# Antibody replacements against adenylate cyclase

Adenylate cyclase target, possibly a single domain: MLENANAVPVFAATYKGSVPLDTGRPQADIQSDFFRSQEAAELHLRLLAIEQGFNLVVQRRYESRQQKDGKYIHKVWGATGQAGQRLD

Starting antibody Fv: VH: EVQLVESGGGLVQPGGSLRLSCAASGFNIGIYQIHWVRQAPGKGLEWVAYIRTFVSDTSYADSVKGRFTISADTSKNTAYLQMNSLRAEDTAVYYCARFNFGPFDFGSGDGQVGFPYWGQGTLVTVSS VL: DIQMTQSPSSLSASVGDRVTITCRASQSVYDELAWYQQKPGKAPKLLIYSADRLASGVPSRFSGSRSGTDFTLTISSLQPEDFATYYCQQYFSRPRTFGQGTKVEIK

This is the structural model for those sequences.
């Protein structure tokens, strides 16, 4: 699962180049759970895409929140994006 | 067709142990949060524990901390609740439930947030 | 921990009545609040999520609202199948916490 996730390209919403999105095939908006790092949030987003049969993520954004765990407050990160199929 | 099925409940004496199972189908437990919620006879819902296997994250209610252990076997798509040093106040129906994060949820087709999926429950009775 | 306090603990109502149940959070949970319906011997059923979003398959007579830390579940015209116990639950803070429940009984 993790090895296959590394093969899913992710393009940030700020990416200025062409993305290899096949606009003629189904797409879905996706959102990760929240984690202590942006890296974990993005990996989770890739796993969600793969589980639903997608092979590309575009328009990726991060968001941060404070998460309360009992008395402790932590900064945590989530990711959003659009899952789709790569042109080939 | 997301389904959760609890098993392993029964009658046990105080101080005893039981292991509950939550068998999942229609989704991968490796990428979702699995929670245990219990309900004592005639009482309200009480959150017990959760697991996120993706980042090896677990948490427990104070009432069970040190006595209960949540775990998962992703190859069997099953979560477990190991309950040790059981007490009369642990008597309850134990539910497992999946937490949904946001609108993306092909399992149900509608992306609900919170606990849209629960098992049927398994009864644990702790009595002399 | 964030405490969720429901009011009332129980109520009696007739078919066709408008029913209102409230839930107060001990501190802000933003909109991260859900309402569940539970009938005897059954698992809870999600009714409302994100404070005011109707869950799939739930009749439009159910609605939710928020004012600060006060949340309301409303049943606009009570039906026979709505006699049940209702729980609110916050999912903003860990641990997740439920209200104590509100039992809606036939008058």
């Amino acid at each position: 699962m993790l090895e296959n996730a590394n093969a899913v390209p992710v393009f940030a919403a700020t990416y200025k180049g062409s993305v290899p999105l096949d606009t003629g095939r189904p797409q879905a908006d996706i959102q990760s759970d929240f984690f202590r790092s942006q890296e974990a949030a993005e990996l989770h987003l890739r796993l969600l895409a793969i589980e639903q049969g997608f092979n590309l993520v575009v328009q990726r954004r991060y968001e941060s929140r404070q998460q309360k765990d009992g008395k402790y407050i932590h900064k945590v990160w989530g990711a959003t994006g659009q899952a789709g199929q790569r042109l080939d | 067709e997301v389904q959760l099925v609890e098993s392993g409940g029964g009658l046990v004496q105080p101080g005893g142990s039981l292991r509950l199972s939550c068998a999942a189908s229609g989704f991968n437990i490796g990428i979702y949060q699995i929670h245990w919620v219990r309900q004592a006879p005639g009482k309200g819902l009480e959150w017990v524990a959760y697991i996120r296997t993706f980042v090896s994250d677990t948490s427990y209610a104070d009432s069970v901390k040190g006595r209960f252990t949540i775990s998962a076997d992703t190859s069997k798509n099953t979560a477990y609740l190991q309950m040790n040093s059981l007490r009369a106040e642990d008597t309850a129906v134990y539910y497992c439930a999946r937490f949904n994060f946001g609108p993306f949820d092909f399992g149900s087709g509608d992306g609900q947030v919170g606990f849209p999926y629960w098992g049927q429950g398994t009864l644990v009775t702790v009595s002399s | 921990d964030i405490q969720m306090t429901q009011s009332p603990s129980s109520l009696s109502a007739s078919v066709g009545d408008r029913v209102t149940i409230t839930c107060r959070a001990s501190q802000s949970v933003y909109d991260e609040l859900a309402w569940y319906q539970q009938k005897p011997g059954k698992a809870p059923k999600l009714l409302i999520y994100s404070a005011d979003r109707l869950a799939s398959g739930v009749p439009s007579r159910f609605s939710g609202s928020r004012s600060g830390t006060d949340f309301t579940l409303t049943i606009s015209s009570l039906q026979p199948e709505d006699f049940a116990t209702y729980y609110c639950q916050q999912y903003f803070s860990r641990p997740r916490t439920f209200g104590q429940g509100t039992k809606v009984e036939i008058k």

The site spans a target helix carrying His44, Leu47, Leu48 and Glu51, a stretch from Asp29 to Phe35, and a strand around Arg65 to Asp69. Numbering is sequential along each chain. All structures and outcomes here are predicted, and real binding may differ. Each candidate is built on the incumbent, the best design so far.

## Heavy-chain Asn100Arg

Asn100 has no steady target contact. Does arginine enhance predicted affinity?

No, it is greatly diminished. No reliable pose emerges, and the contacts don't explain why.

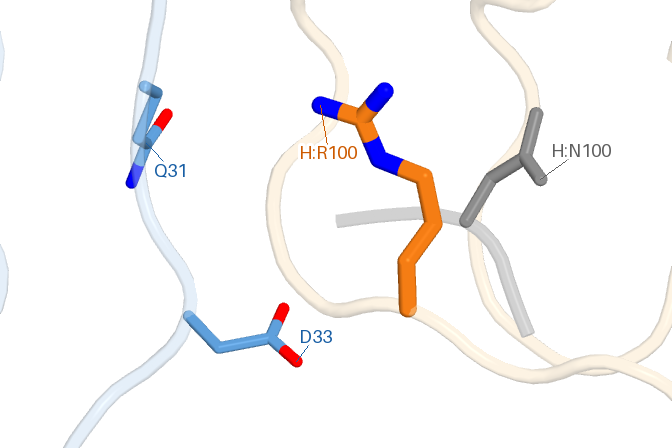
Heavy-chain Asn100Arg near Gln31 and Asp33, with the old side chain gray, the new orange and target residues blue. Dashes in these pictures mark polar contacts in a single prediction; only those that persist from model to model count as bonds in the text.

## Heavy-chain Gln33Leu + Phe104Val

Gln33 hydrogen-bonds to target Asp33, and Phe104 lies against Asp29 and Ile30. Is the candidate predicted to bind more firmly?

No, far less firmly, with an uncertain pose. Losing a polar group or an aromatic ring could be responsible.

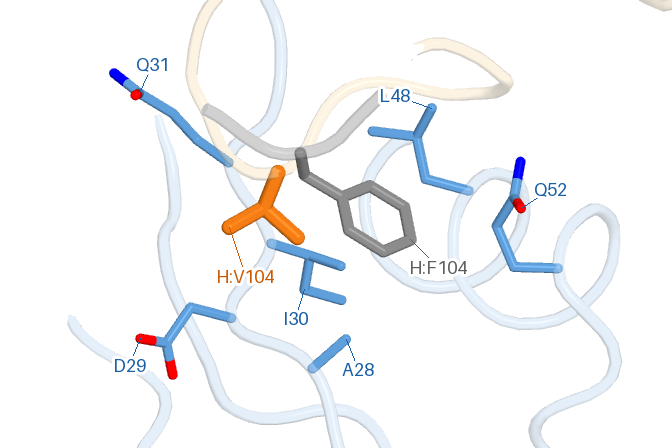
Heavy-chain Phe104Val, overlaid on the incumbent's pose, near target Asp29 and Ile30.

## Heavy-chain Phe27Tyr + Phe101Leu + Phe106Leu + light-chain Arg94Asn

Phe27 grazes target Glu51, Phe101 meets Asp33 and His44, and Phe106 meets Ala28, Gln52 and Phe54. Arg94 pairs with target Asp69 and bonds backbone to backbone with Lys68 and Gly70. Do these replacements compromise predicted binding?

Yes, severely. The model cannot place the candidate confidently, and no single replacement can be blamed.

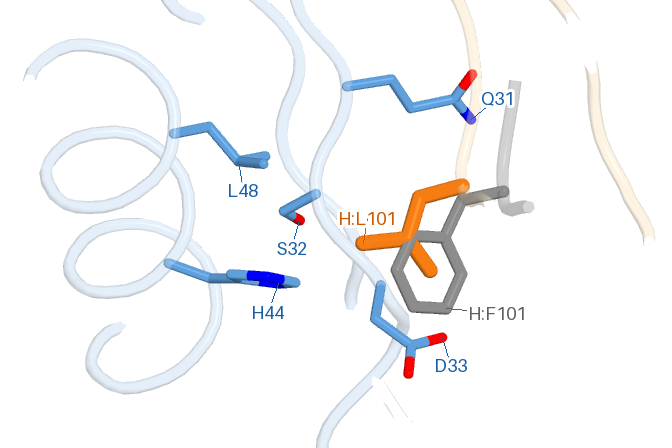
Heavy-chain Phe101Leu near target Asp33 and His44.

## Heavy-chain Phe27Leu + Tyr32Phe + Phe54Tyr + Phe101Leu

Phe27 and Tyr32 brush the target helix, Phe101 meets Asp33 and His44, and Phe54 nestles among Leu2, Phe35, Leu43, His44 and Leu47. What happens to predicted affinity?

It falls steeply, leaving no trustworthy pose. A hydroxyl may suit that greasy patch poorly, though three other changes accompany it.

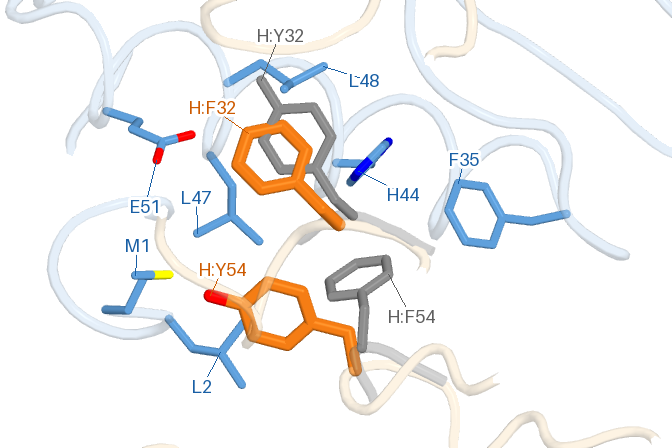
Heavy-chain Phe54Tyr + Tyr32Phe, overlaid on the incumbent's pose, near target Phe35, Leu47 and Glu51.

## Heavy-chain Gly102Thr

Gly102 only skims target Gln31. Does threonine enhance modelled affinity?

Yes, and this becomes the incumbent. Thr102 rests against Gln31, although heavy-chain Phe104 leaves target Ile30. The added side chain probably fills space and may stiffen the loop.

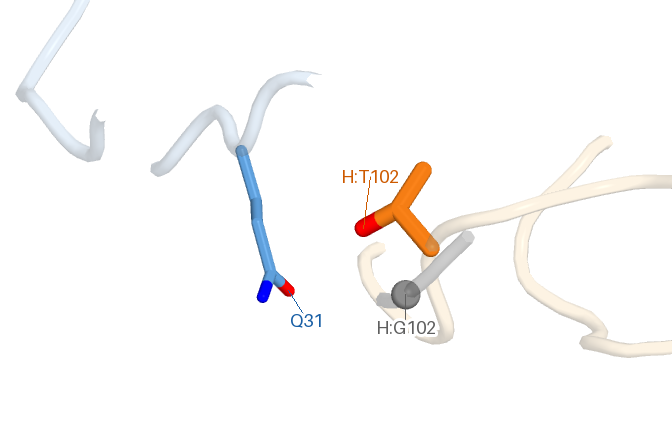
Heavy-chain Gly102Thr beside target Gln31.

## Heavy-chain Phe54Met + Phe101Tyr + Phe104Leu + Ser108Asn

Phe54 occupies the target's Phe35 patch, Phe101 touches Ser32, Asp33, His44 and Leu48, and Phe104 touches Asp29 and Gln31. Ser108 has no steady partner. Is the predicted hold firmer?

No, less firm. Met54 keeps the same neighbours, but Tyr101 trades the helix for target Phe34, Leu104 shifts to Ile30, and Asn108 stays free. The rearranged loop packing may be the cost.

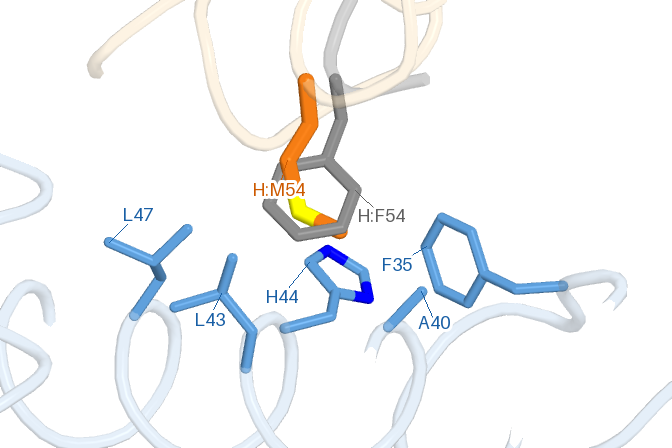
Heavy-chain Phe54Met among target Phe35, Leu43, His44 and Leu47.

## Heavy-chain Phe106Tyr + light-chain Glu32Leu

Phe106 contacts target Ala28, Ile30 and Gln52, while Glu32 forms a salt bridge with Arg65. Is predicted binding compromised?

Yes, badly, and the pose is doubtful. Leucine cannot form that bridge, but this pair alone cannot separate the two effects.

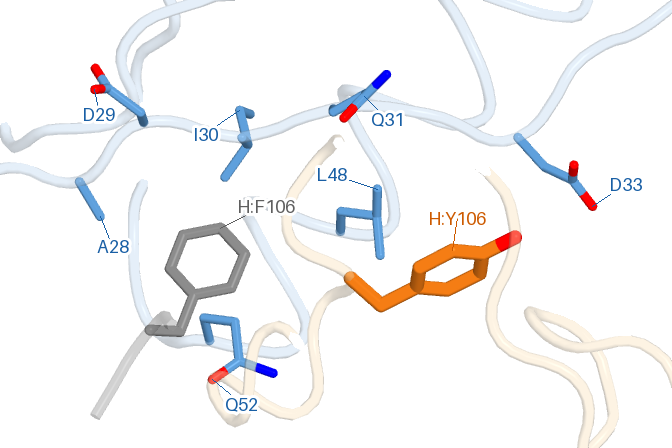
Heavy-chain Phe106Tyr, overlaid on the incumbent's pose, near target Ala28, Ile30 and Gln52.

## Light-chain Glu32Leu

What happens to expected affinity when only Glu32, the partner of target Arg65, is replaced?

It drops sharply, again without a dependable pose. This replacement suffices for the loss, perhaps because leucine offers no polar bond to this charged region.

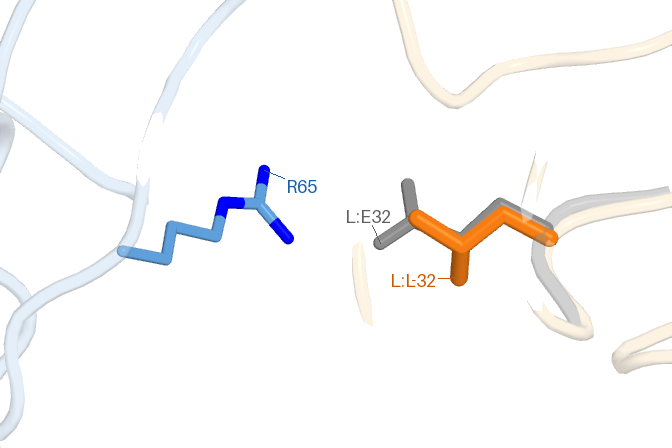
Light-chain Glu32Leu, overlaid on the incumbent's pose, beside target Arg65.

## Heavy-chain Phe106Tyr

Phe106 lies against target Ala28, Ile30 and Gln52. Does tyrosine alone enhance predicted affinity?

No, it is comparable, and the incumbent stays. Tyr106 keeps Ala28 and Gln52 but loses Ile30, while heavy-chain Ile31 gains target Leu48. The hydroxyl seems tolerated.

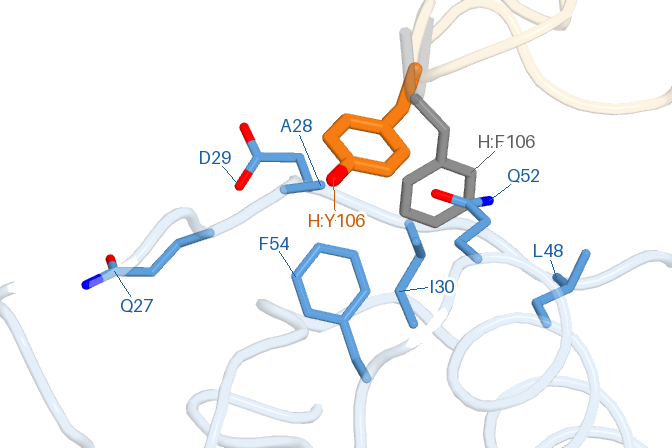
Heavy-chain Phe106Tyr near target Ala28, Ile30 and Gln52.

## Heavy-chain Phe54Ala + Phe106Asn + light-chain Arg94Asp

Phe54 fills the target's Phe35 patch, and Phe106 meets Ala28, Ile30 and Gln52. Arg94 bonds with target Gln67 through Gly70 but sits near the like-charged Arg36. Is the target predicted to be held more firmly?

Yes, and all three carry forward. Asn106 hydrogen-bonds to the target's Gln31 backbone and to Gln52, and touches Leu48. Ala54 hardly reaches its patch, while Asp94 keeps its backbone bonds and exchanges repulsion from Arg36 for repulsion from Asp69. Asn106's bonds may outweigh the lost packing and salt bridge, though it is not tested alone.

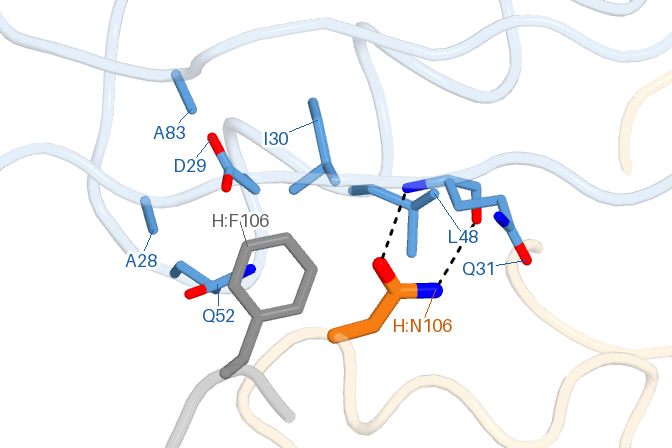
Heavy-chain Phe106Asn near target Gln31, Leu48 and Gln52.

## Light-chain Ser93Thr

Ser93 leans on target Lys68 and hydrogen-bonds to its backbone. Does threonine compromise modelled binding?

Yes. The hydrogen bond survives but the packing goes, and light-chain Asp94 loses its own Lys68 backbone bond. The extra methyl may disturb the loop's fit along the strand.

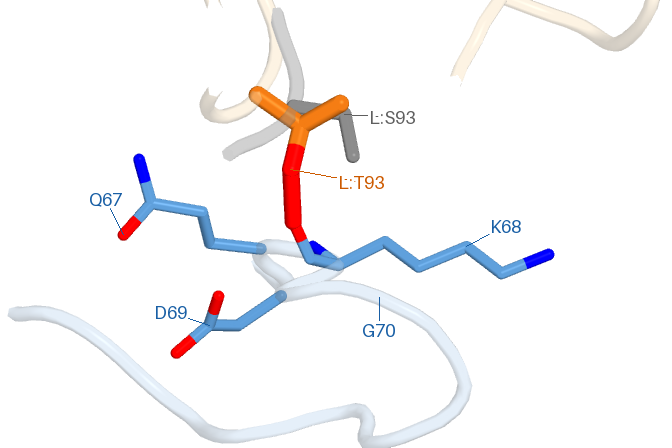
Light-chain Ser93Thr beside target Lys68 and Asp69.

## Heavy-chain Arg52Gln + Ala54Phe + Asn100Arg + light-chain Asp94Arg

Arg52 pairs with target Asp33 and contacts Phe34 and Phe35. Ala54 grazes its patch, Asn100 has no steady partner, and Asp94 faces target Asp69. What happens to predicted affinity?

It rises, giving a new incumbent with a shifted pose. Arg100 takes over the Asp33 salt bridge and bonds to the target's Gln31 backbone, while Gln52 stays against Phe35. Phe54 refills its patch, and Arg94 again pairs with Asp69. Arg100 may fit now because Arg52 no longer competes for Asp33, but the credit belongs to the set.

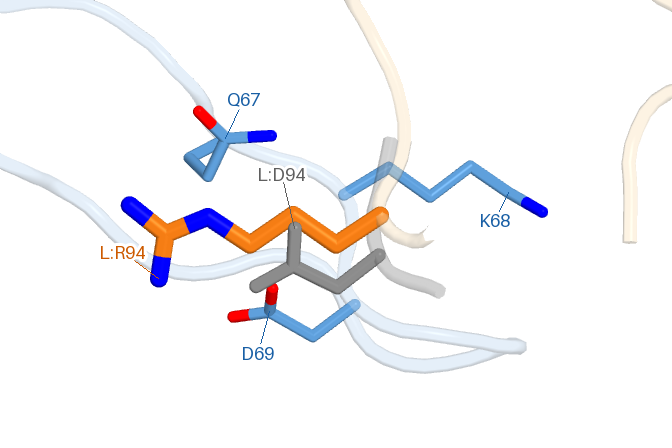
Light-chain Asp94Arg beside target Lys68 and Asp69.

## Heavy-chain Phe27Met + light-chain Glu32Arg

Phe27 brushes target Glu51, and Glu32 pairs with Arg65. Does the candidate show enhanced predicted affinity?

Yes, and both are kept. Met27 remains marginal. Arg32 hydrogen-bonds to the target's Gln66 backbone, and heavy-chain Pro103 gains a bond to Arg65. The salt bridge is thus dispensable here, perhaps because arginine, unlike leucine, supplies another polar contact.

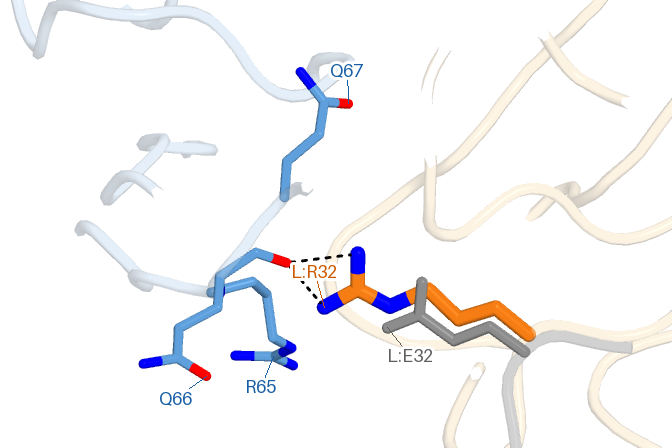
Light-chain Glu32Arg near target Arg65 and Gln66.

## Heavy-chain Ser108Gly

Ser108 has no lasting contact. Does glycine make the modelled hold firmer?

No, it is about as firm, so serine stays. Gly108 merely skims target Asp29, suggesting a peripheral position.

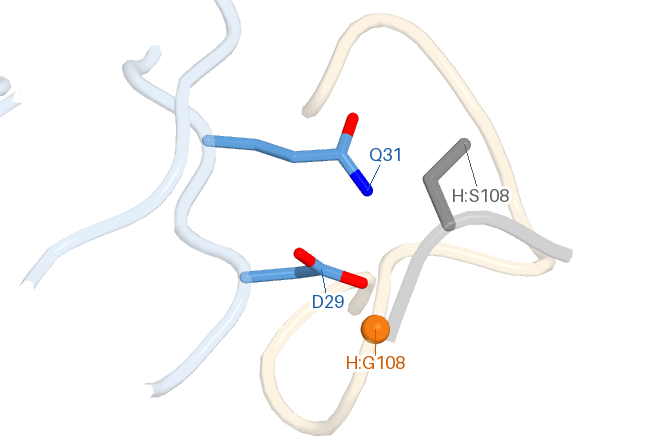
Heavy-chain Ser108Gly near target Asp29 and Gln31.

## Heavy-chain Ile31Tyr + Phe104Leu + light-chain Ser93Asn

Ile31 sits against target Leu47, Leu48 and Glu51, its backbone bonded to His44. Phe104 meets Gln31, Glu63 and Thr80, and Ser93 holds Lys68. Is predicted binding compromised?

Yes, heavily, with no convincing pose. Tyrosine may crowd the helix, but three separate contact regions change together.

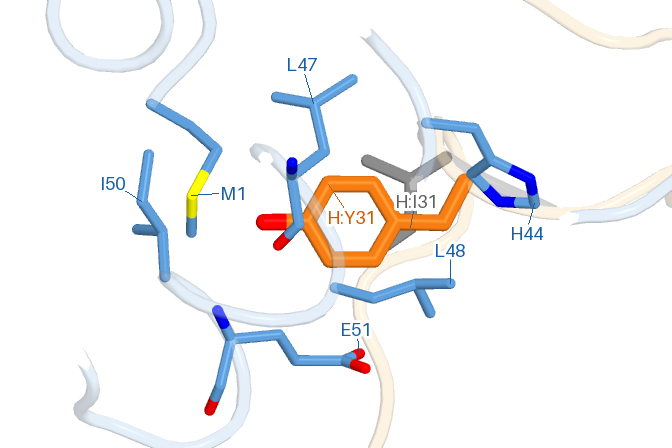
Heavy-chain Ile31Tyr, overlaid on the incumbent's pose, near target His44, Leu47 and Leu48.

## Heavy-chain Ile31Asp + Phe101Ile + Phe104Lys + light-chain Gln27Trp

Ile31 covers the target's helical leucines, Phe101 contacts Asp33 and Phe34, Phe104 meets Gln31, Glu63 and Thr80, and Gln27 grazes Lys68. What happens to expected affinity?

It plunges, and the pose is unresolved. Aspartate beside leucines and Glu51 is one plausible cause among several.

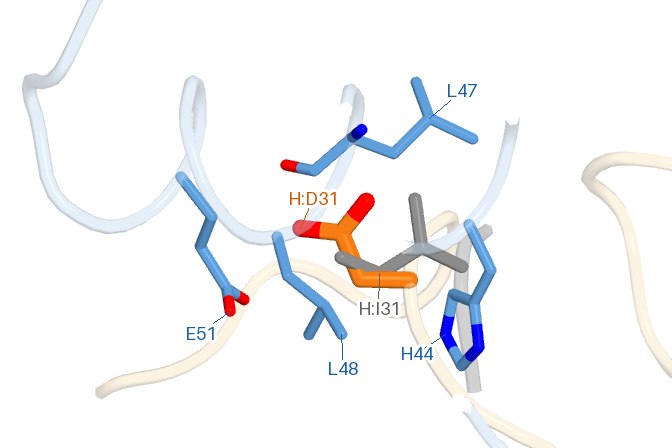
Heavy-chain Ile31Asp, overlaid on the incumbent's pose, near target Leu47, Leu48 and Glu51.

## What the target wants

The best design carries heavy-chain Phe27Met + Arg52Gln + Asn100Arg + Gly102Thr + Phe106Asn + light-chain Glu32Arg. It has a confidently modelled interface and is predicted to bind far better than the start.

Its sequence: VH: EVQLVESGGGLVQPGGSLRLSCAASGMNIGIYQIHWVRQAPGKGLEWVAYIQTFVSDTSYADSVKGRFTISADTSKNTAYLQMNSLRAEDTAVYYCARFRFTPFDNGSGDGQVGFPYWGQGTLVTVSS VL: DIQMTQSPSSLSASVGDRVTITCRASQSVYDRLAWYQQKPGKAPKLLIYSADRLASGVPSRFSGSRSGTDFTLTISSLQPEDFATYYCQQYFSRPRTFGQGTKVEIK

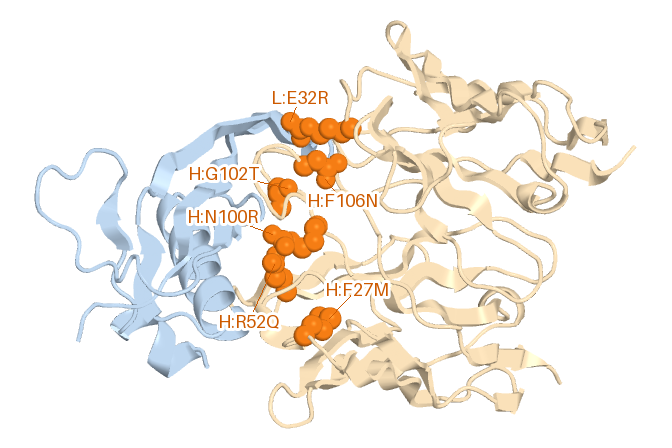
The final complex, with the target pale blue, the binder pale orange and side chains that differ from the start as orange spheres.

On the heavy chain, the predictions favor nonpolar Ile31 and Phe54 against the target helix and Phe35, although a candidate with Ala54 also advances. They favor Arg100 with Gln52 at target Asp33, and Thr102 against Gln31, the only gain traced to a single replacement. Phe101, Pro103 and Phe104 pack around target Gln31, Phe34 and Glu63, while position 106 accepts polar asparagine.

On the light chain, they favor a polar, charged residue at 32, small Ser93, and backbone bonds from Phe92 and Arg94 to the target strand, with Arg94 facing Asp69.

They disfavor light-chain Leu32 and Thr93, and heavy-chain Arg100 added alone to the starting design. Every candidate replacing heavy-chain Ile31, Phe101 or Phe104 also fares worse, though always alongside other changes.